Reading a binder against CheY, one mutation at a time

The target is the chemotaxis protein CheY from Synergistota, a member of a family of bacterial signalling proteins that are switched by phosphorylation. Nothing described here has been made or tested in a laboratory: the structures and the binding effects are all computer predictions.

Target sequence: MAMRALVVEDDHISAMVIQEILLLMGSADVAENGLVAVEKFRDALERGEPYDCIFLDIMMPKMDGHETLEHIRGIEQERGIWGLDAVKVVMITALGDFDNVKKSFRGQCDAYLVKPIRREKILSAVRDLGFDVP

Starting binder, a minibinder of 92 residues: PPDQRADEIINELREISFNAVFTDSEEEREALIRELAKYDPKFIEIVRLAAKAAKKKDVLRMVALANRHARVLRKVRREVLKELEEEERRRQ

The two are predicted to dock like this:
Amino acid sequence: MAMRALVVEDDHISAMVIQEILLLMGSADVAENGLVAVEKFRDALERGEPYDCIFLDIMMPKMDGHETLEHIRGIEQERGIWGLDAVKVVMITALGDFDNVKKSFRGQCDAYLVKPIRREKILSAVRDLGFDVP
Amino acid sequence: PPDQRADEIINELREISFNAVFTDSEEEREALIRELAKYDPKFIEIVRLAAKAAKKKDVLRMVALANRHARVLRKVRREVLKELEEEERRRQ
């Protein structure tokens, strides 16, 4: 069963590394910022090809990961998408950023990863959320 | 609808958990832990450990506890949803 993923990360190298790992399980798009991520999420819903999982970096310029998550959940609320039908969100955070970790503790995400991101951690997170991992 | 109501309950538990972890009042923390424990006793250890980690600004430990917390919330959501669906069937 193929997983449709979206990687939201402003650093192109980091985004490609995460994308390559996720391609093992299906498809993976990249959004370079929160605004592009919200647009891609909405477009995928409108096409009837919703994302299953989003990997969302907190530290991004302009629209950070917390704000991005709020917009995504807002779109789901507007469309009556709840619970198991809602996209799974994995937040990515850094060790030196306690204030952002504090905010994410309240957020409506499903899992957290800490940079630097390792292959095993991505696979473990995806498996823990109920997706098949080759 | 039951799925919407289950999500509302889980979001309320997230707010209670946030307040319990980050309050400066031990009395308030323990009261909020008792509310969480009605849903699952695993919240007790998670919140107490998270409060200690938060005071030390231990990001790695906070993330590990946040993941444990998320797993418990998923379990509680399934249980709450099941109960809400049973209530809806009885009304029909």
């Amino acid at each position: 069963m193929a997983m449709r993923a979206l990687v939201v990360e402003d650093d192109h190298i980091s985004a490609m590394v995460i994308q390559e790992i996720l391609l093992l399980m299906g498809s993976a798009d990249v959004a370079e910022n929160g605004l592009v991520a919200v647009e891609k999420f909405r477009d995928a819903l409108e096409r009837g090809e919703p994302y299953d999982c989003i990997f969302l970096d907190i530290m991004m310029p302009k629209m950070d990961g917390h704000e991005t998550l709020e917009h995504i959940r807002g779109i789901e609320q507007e469309r009556g998408i709840w619970g198991l039908d809602a996209v799974k969100v994995v937040m990515i955070t850094a060790l030196g950023d306690f204030d952002n970790v504090k905010k994410s503790f309240r957020g409506q995400c499903d899992a957290y990863l800490v940079k630097p991101i390792r292959r095993e951690k991505i696979l473990s997170a995806v498996r823990d959320l109920g997706f098949d991992v080759p | 609808p039951p799925d919407q109501r289950a999500d509302e309950i889980i979001n309320e538990l997230r707010e209670i958990s946030f307040n319990a972890v980050f309050t400066d009042s031990e009395e308030e923390r323990e009261a909020l832990i008792r509310e969480l424990a009605k849903y699952d006793p695993k919240f007790i250890e998670i919140v107490r450990l998270a409060a200690k980690a938060a005071k030390k600004k231990d990001v790695l430990r906070m993330v590990a506890l946040a993941n444990r917390h998320a797993r418990v919330l998923r379990k509680v959501r399934r249980e709450v949803l099941k109960e809400l669906e049973e209530e809806e069937r009885r009304r029909q």

How does the starting design sit? In the model, two binder helices do most of the work. On helix 1, D3, Q4 and D7 gather around the target's W82, E15 forms a salt bridge with the target's R106, and F18, V21 and F22 lie against the target helix that carries K102, F105 and R106. On helix 4, V59, L60, V63 and A66 cover a greasy patch that includes the target's L95, V101, F105, Y112 and V114. Further along, N67, R71 and R74 make polar contacts with Y112, D110 and D128. This design is the first baseline, and each mutant is compared with the best design so far.

Q: R74 is on helix 4 of the binder, where its side chain hydrogen-bonds to the backbone of the target's D110 and forms a salt bridge with D128. What happens with R74→I?

A: The modelled interface deteriorates, and the baseline stays. I74 has no steady contact with the target. Isoleucine has neither charge nor hydrogen-bonding groups in its side chain, so the likely cost is the loss of both polar links.

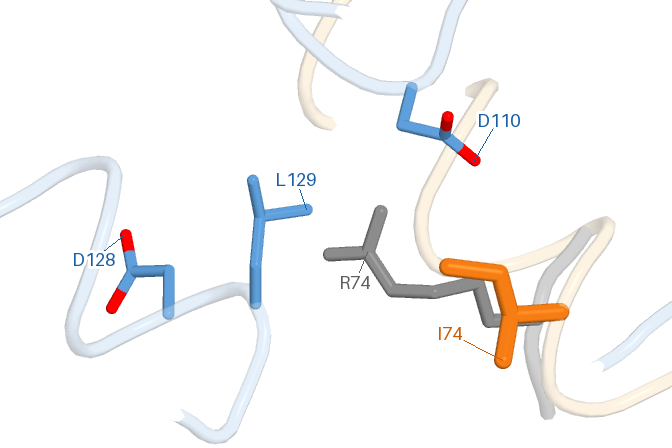
R74→I on the binder, with the old side chain gray, the new one orange and the target's D110, D128 and L129 blue. These views use one predicted model apiece and draw its polar contacts as dashes; the text follows the consensus of the predictions, so the two can differ.

Q: The next mutant carries two mutations. Q4→I is on helix 1, where Q4 lies against the target's W82; L60→I is on helix 4, where L60 touches L95 and V114. Does a branched side chain suit both places?

A: The pair is less likely to bind, by the model, and is not kept. I4 still rests on W82, but I60 keeps only L95 and loses V114. That lost contact may contribute, though the two mutations are not separated.

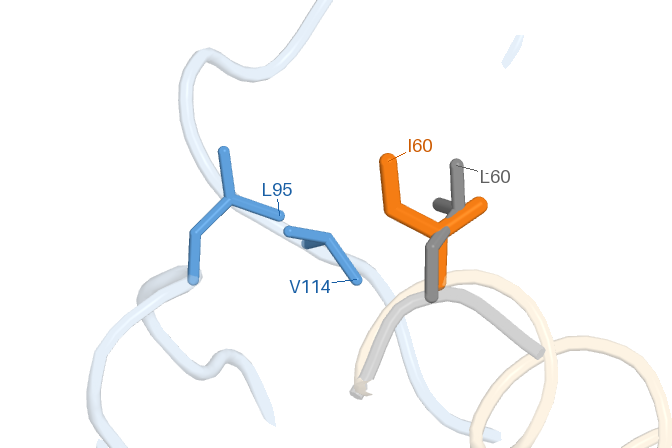
L60→I on the binder, beside the target's L95 and V114.

Q: V59, at the start of helix 4, sits among the target's L95, F98 and V101. Can this spot take a long, charged side chain, as in V59→R?

A: The modelled interaction gets weaker, so V59 remains. R59 keeps all three neighbours and even adds a hydrogen bond to the backbone of L95. Elsewhere, however, F22 loses F105, A54 loses F98 and V63 loses Y112. Perhaps a charge fits poorly in this greasy setting, and one new hydrogen bond does not make up for it.

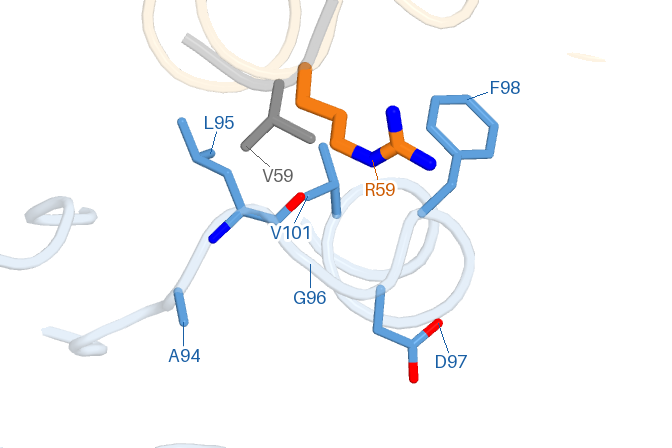
V59→R on the binder, near the target's A94, L95, G96, D97, F98 and V101.

Q: Now size is shifted from one helix to the other. F22→V trims a helix 1 residue that touches the target's K102 and F105, while A66→V enlarges a helix 4 residue that touches F105 and Y112. Is it an even trade?

A: By the model, this mutant is less likely to bind than the baseline, which stands. V66 gains S104 while keeping F105 and Y112, but V22 holds only K102. The smaller side chain at 22 may leave F105 less well covered; the test cannot say how much each mutation matters.

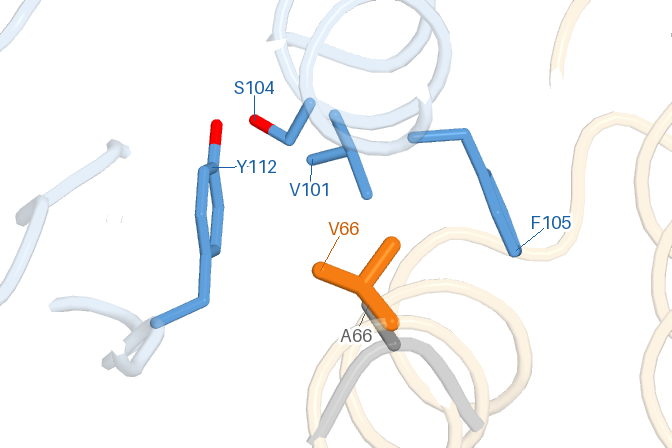
A66→V on the binder, with the target's V101, S104, F105 and Y112.

Q: E15 on helix 1 forms a salt bridge with the target's R106. How much is that charge pair worth, if E15→S removes it?

A: Hardly anything changes: the mutant ranks level with the baseline, which is retained. S15 is short and uncharged, and only grazes R106. The likely reading is that this salt bridge adds little to the predicted binding.

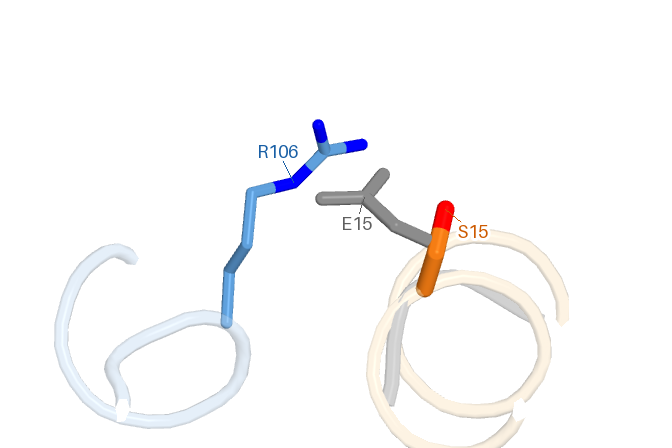
E15→S on the binder, facing the target's R106.

Q: F18 touches the target's K102 and R106, and F22, one turn further along helix 1, touches K102 and F105. What if both rings give way to aliphatic side chains, F18→L and F22→I?

A: The modelled interface deteriorates, and both phenylalanines stay. L18 actually reaches F105 as well as K102 and R106, while I22 keeps K102 alone. Losing two broad aromatic faces may be the problem, but the pair does not show which loss counts.

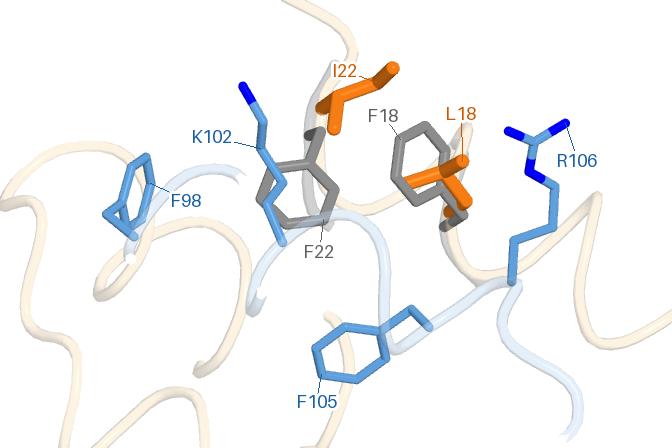
F18→L and F22→I on the binder, against the target's F98, K102, F105 and R106.

Q: A70 on helix 4 only skims the target's D110. Does a polar side chain, A70→N, find something useful there?

A: The prediction is essentially unchanged, and the baseline carries on. N70 does settle against D110 and hydrogen-bonds to its backbone. An extra hydrogen bond need not bring a gain, perhaps because polar groups give up water to form it.

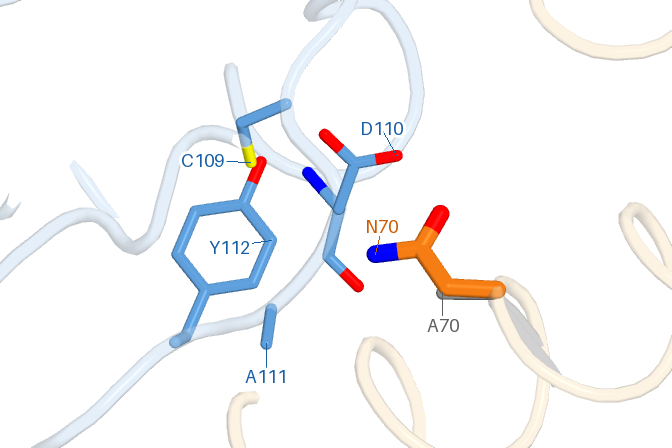
A70→N on the binder, with the target's C109, D110, A111 and Y112.

Q: R71 on helix 4 forms a salt bridge with the target's D128. Can a large aromatic ring stand in for it, as in R71→F?

A: The mutant is less likely to bind, by the model, so R71 stays. F71 finds no steady partner on the target. A neutral ring cannot pair with the negative charge of D128, which is the probable reason.

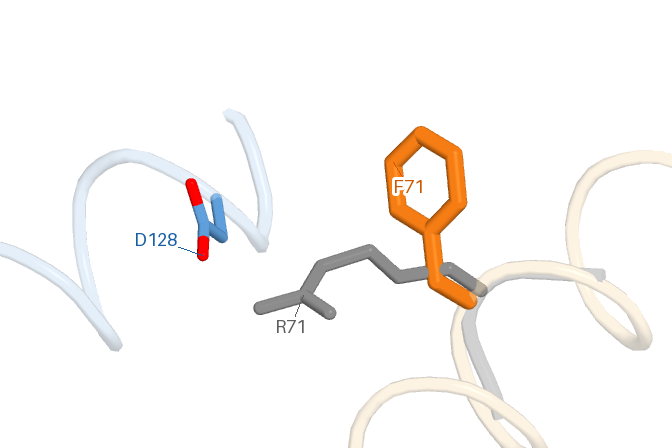
R71→F on the binder, near the target's D128.

Q: Two more mutations arrive together. S17→D adds a negative charge to helix 1 at a residue with no steady target contact; R77→H shortens a helix 4 residue that lies against the target's G83. How does the complex respond?

A: The modelled interaction gets much weaker, and the baseline holds. The model no longer settles on a trustworthy placement of the binder, so no new contacts can be read for D17 or H77. Neither mutation can be singled out, and the cause stays open.

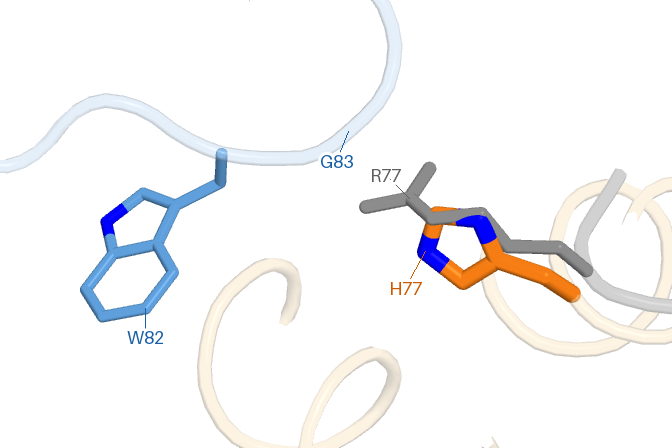
R77→H on the binder, laid onto the earlier design's pose beside the target's W82 and G83.

Q: V63 sits mid-patch on helix 4, against the target's V101, Y112 and V114, and R71 pairs with D128. What do V63→R and R71→N do together?

A: By the model, this mutant is far less likely to bind, and it is dropped. R63 is busy: it hydrogen-bonds to T93, to D97 and to the backbone of A94, and still touches V101 and V114. But Y112 is lost, N71 has no steady contact and A54 leaves F98. A plausible view is that a charge in the greasy patch costs more than the new bonds return, with the lost salt bridge possibly adding to it.

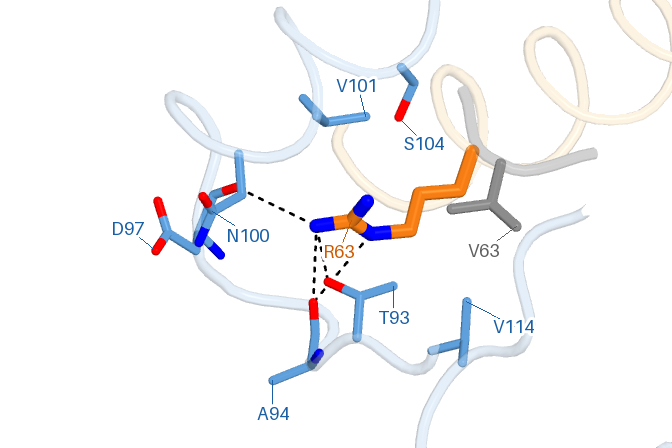
V63→R on the binder, among the target's T93, A94, D97, N100, V101, S104 and V114.

Q: F18 returns, this time by itself. It touches the target's K102 and R106; what does F18→Y do, keeping the ring and adding a hydroxyl?

A: The predicted binding is about the same, and F18 remains in the baseline. Y18 touches the same two residues. The ring is preserved, which probably explains the small effect, and the added hydroxyl brings no visible benefit.

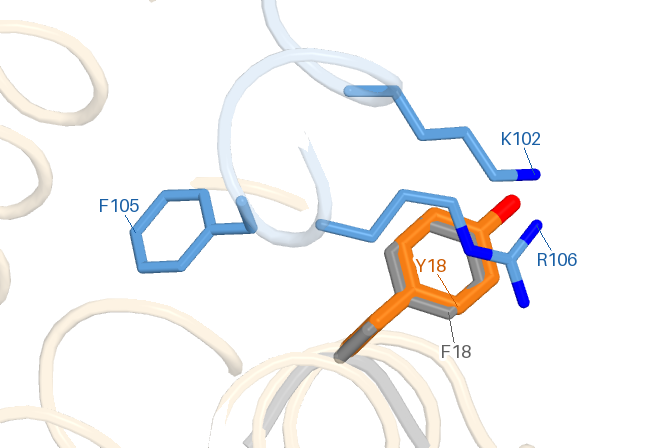
F18→Y on the binder, with the target's K102, F105 and R106.

Q: What if leucine goes in at both ends of helix 1's contact face? D3→L replaces a residue resting on the target's W82, and F18→L replaces the ring on K102 and R106.

A: The modelled interface gets worse, and the baseline is unchanged. L3 merely brushes W82 and D85, and L18 keeps R106 but not K102. Thinner contact at both sites fits the result, though their shares cannot be told apart.

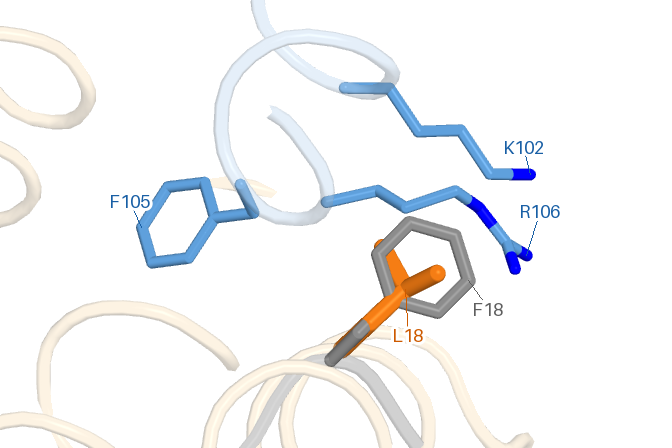
F18→L on the binder, near the target's K102, F105 and R106.

Q: Position 18 lies close to two positive target residues, K102 and R106. Would a negative side chain do well there? The mutant has F18→E, along with Q4→Y at the residue that rests on W82.

A: The modelled interaction becomes much weaker, and neither mutation is kept. E18 does form a salt bridge with R106, and Y4 still lies on W82. Yet K102 is no longer touched by residue 18, F22 loses F105 and A54 loses F98. The salt bridge apparently does not replace what the ring offers, although Q4→Y may also play a part.

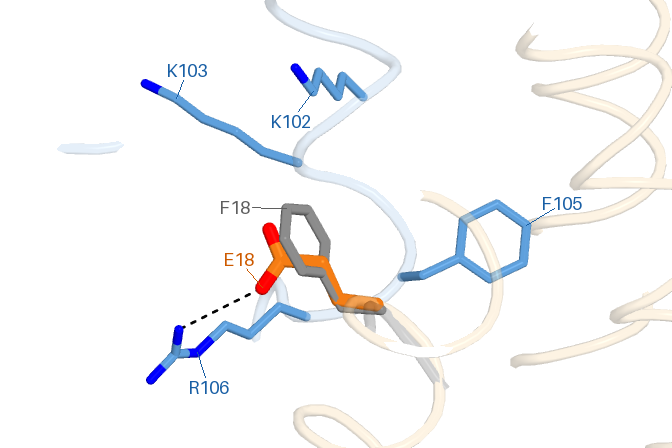
F18→E on the binder, facing the target's K102, K103, F105 and R106.

Q: S17 on helix 1 has no steady contact with the target. Does it matter, then, if S17→G removes its side chain?

A: It does: the mutant is far less likely to bind, by the model, and S17 stays. G17 has no steady contact either, so the contacts do not explain the drop. Glycine is known to make helices more flexible, and a less stable helix 1 is one possible cause.

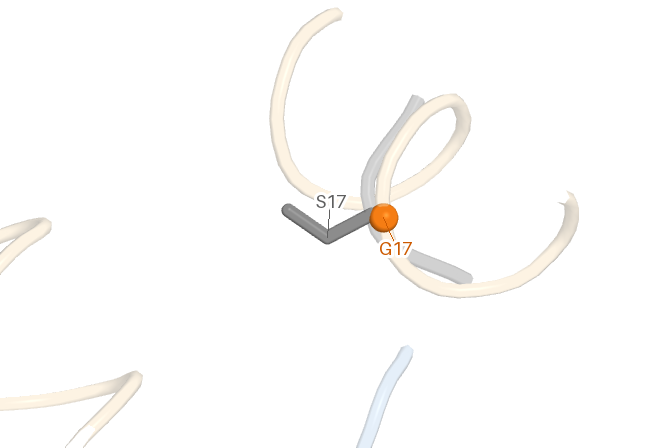
S17→G on the binder, where no target residue is close enough to be drawn.

Q: N67 on helix 4 lies against the target's Y112 and hydrogen-bonds to its backbone. Can a bulkier polar side chain do the same job, as in N67→H?

A: The modelled interface deteriorates badly, and N67 is retained. H67 keeps the hydrogen bond and the contact with Y112, and adds A111. Around it, V63 swaps Y112 for T93, R74 gains L129 and F22 loses F105. The larger ring may push its surroundings out of a good fit.

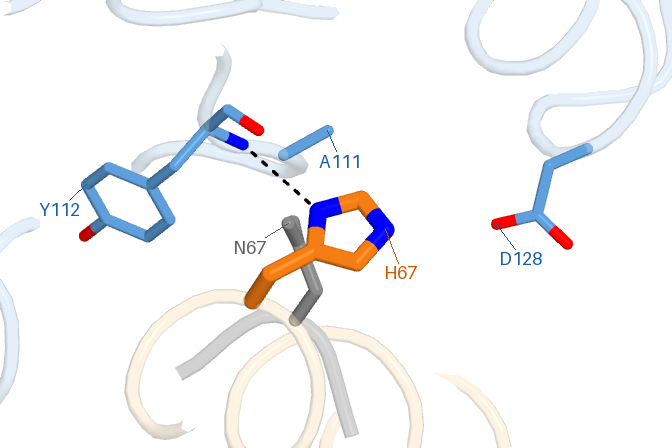
N67→H on the binder, with the target's A111, Y112 and D128.

Q: Two greasy residues are exchanged for other greasy ones: F22→M, where F22 touches the target's K102 and F105, and V59→L, where V59 touches L95, F98 and V101. Is being greasy enough?

A: Apparently not here, as the mutant is less likely to bind, by the model, and the baseline stays. L59 keeps its neighbours and adds G96, while M22 retains K102 but not F105. The loss at 22 may weigh more, but the pairing leaves that unproven.

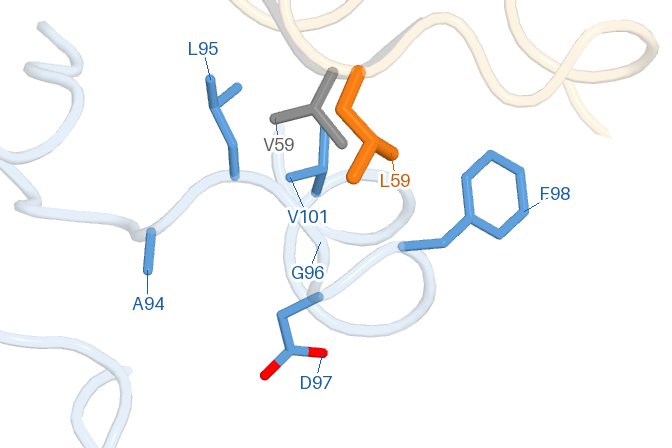
V59→L on the binder, near the target's A94, L95, G96, D97, F98 and V101.

Q: D3→A shortens the helix 1 residue on the target's W82, and R77→K swaps one positive side chain for another on helix 4, beside G83. What does this pair do?

A: The modelled interface improves, and both mutations enter the new baseline. A3 still rests on W82, and K77 stays by G83 while gaining a hydrogen bond to its backbone. Nearby, V59 reaches G96, R74 reaches L129 and R78 reaches L84. The new hydrogen bond may help, but the credit belongs to the pair.

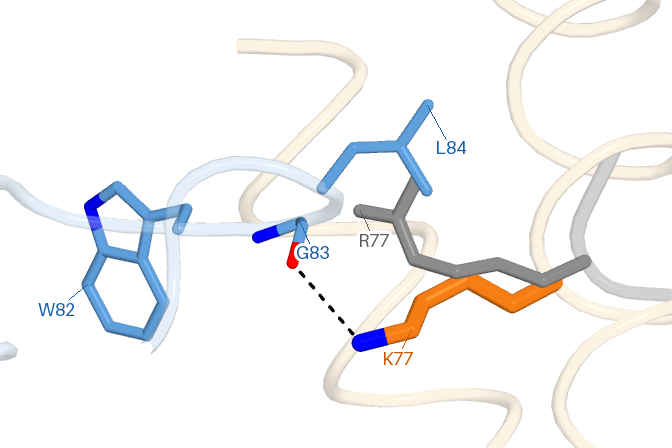
R77→K on the binder, with the target's W82, G83 and L84.

Q: With A3 and K77 in place, attention returns to A66 on helix 4, which touches the target's F105 and Y112. What does a long, flexible, greasy side chain do there, as in A66→M?

A: The mutant is much more likely to bind, by the model, and M66 joins the baseline. It touches V101 as well as F105 and Y112, S17 now meets F105, and V59 gains V114. There are losses too: A54 leaves F98, V59 leaves G96 and R74 gives up its salt bridge with D128. The likely gain is greater greasy contact between the helices.

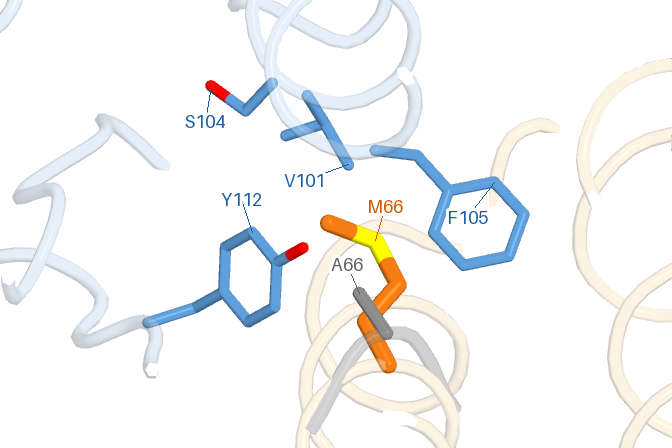
A66→M on the binder, among the target's V101, S104, F105 and Y112.

Q: V63, now a neighbour of M66, touches the target's V101, Y112 and V114. Can it become polar but uncharged, as in V63→Q?

A: The modelled interaction gets much weaker, and V63 stays. Q63 keeps V101 and V114 but loses Y112. V59 and L60 both lose V114, and R14 loses a hydrogen bond to the backbone of C109. A polar side chain probably sits poorly in this greasy patch.

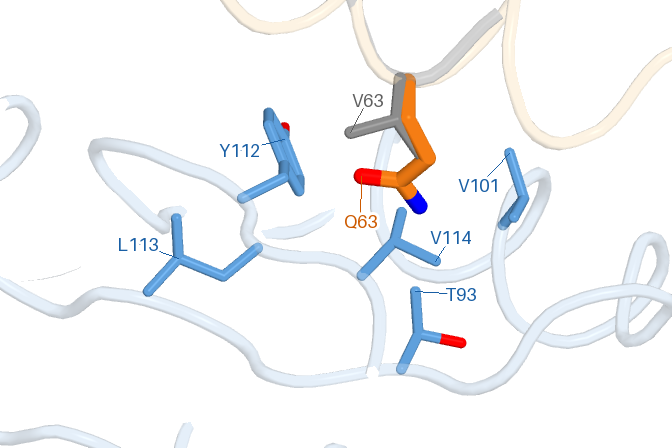
V63→Q on the binder, with the target's T93, V101, Y112, L113 and V114.

The overall best is therefore the baseline with D3→A, R77→K and A66→M, predicted to bind far better than the starting design.

Final binder: PPAQRADEIINELREISFNAVFTDSEEEREALIRELAKYDPKFIEIVRLAAKAAKKKDVLRMVALMNRHARVLRKVKREVLKELEEEERRRQ

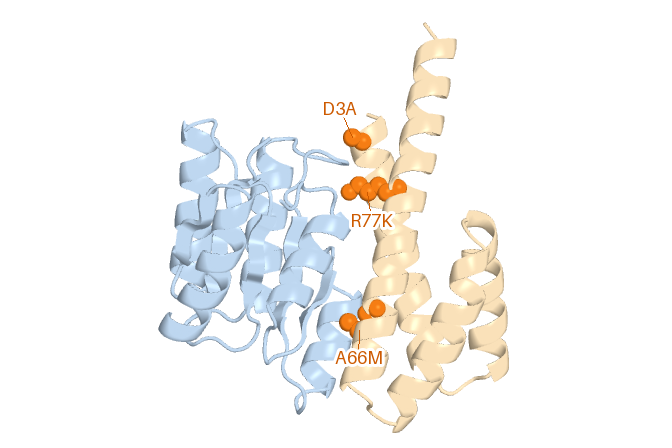
The whole final complex, with the target pale blue, the binder pale orange, and the side chains changed from the start, A3, M66 and K77, as orange spheres.

What does this target want from a binder? The predictions favor a greasy centre on helix 4. Position 63 should stay greasy: glutamine alone does very badly there, and arginine does too, in a pair. Position 66 rewards methionine, which spans V101, F105 and Y112. Valine suits 59 better than arginine, while leucine at 59 and isoleucine at 60 were tried only within losing pairs.

On helix 1, position 18 favors an aromatic ring, with phenylalanine and tyrosine about equal; leucine and glutamate appear only in weaker pairs. Phenylalanine also looks preferable at 22, though every replacement there came with a partner. Keep serine at 17, since glycine is costly even without a lost contact.

Around the greasy centre, polar side chains need the right partner. Arginine at 74 and at 71 is favored over the greasy replacements tried, and asparagine at 67 over histidine. Lysine at 77 and alanine at 3 are good choices as a pair. By contrast, the salt bridge from position 15 seems dispensable, and a new hydrogen bond from position 70 adds nothing clear. The thing to avoid is putting charge or polarity into the greasy patch for the sake of one more bond.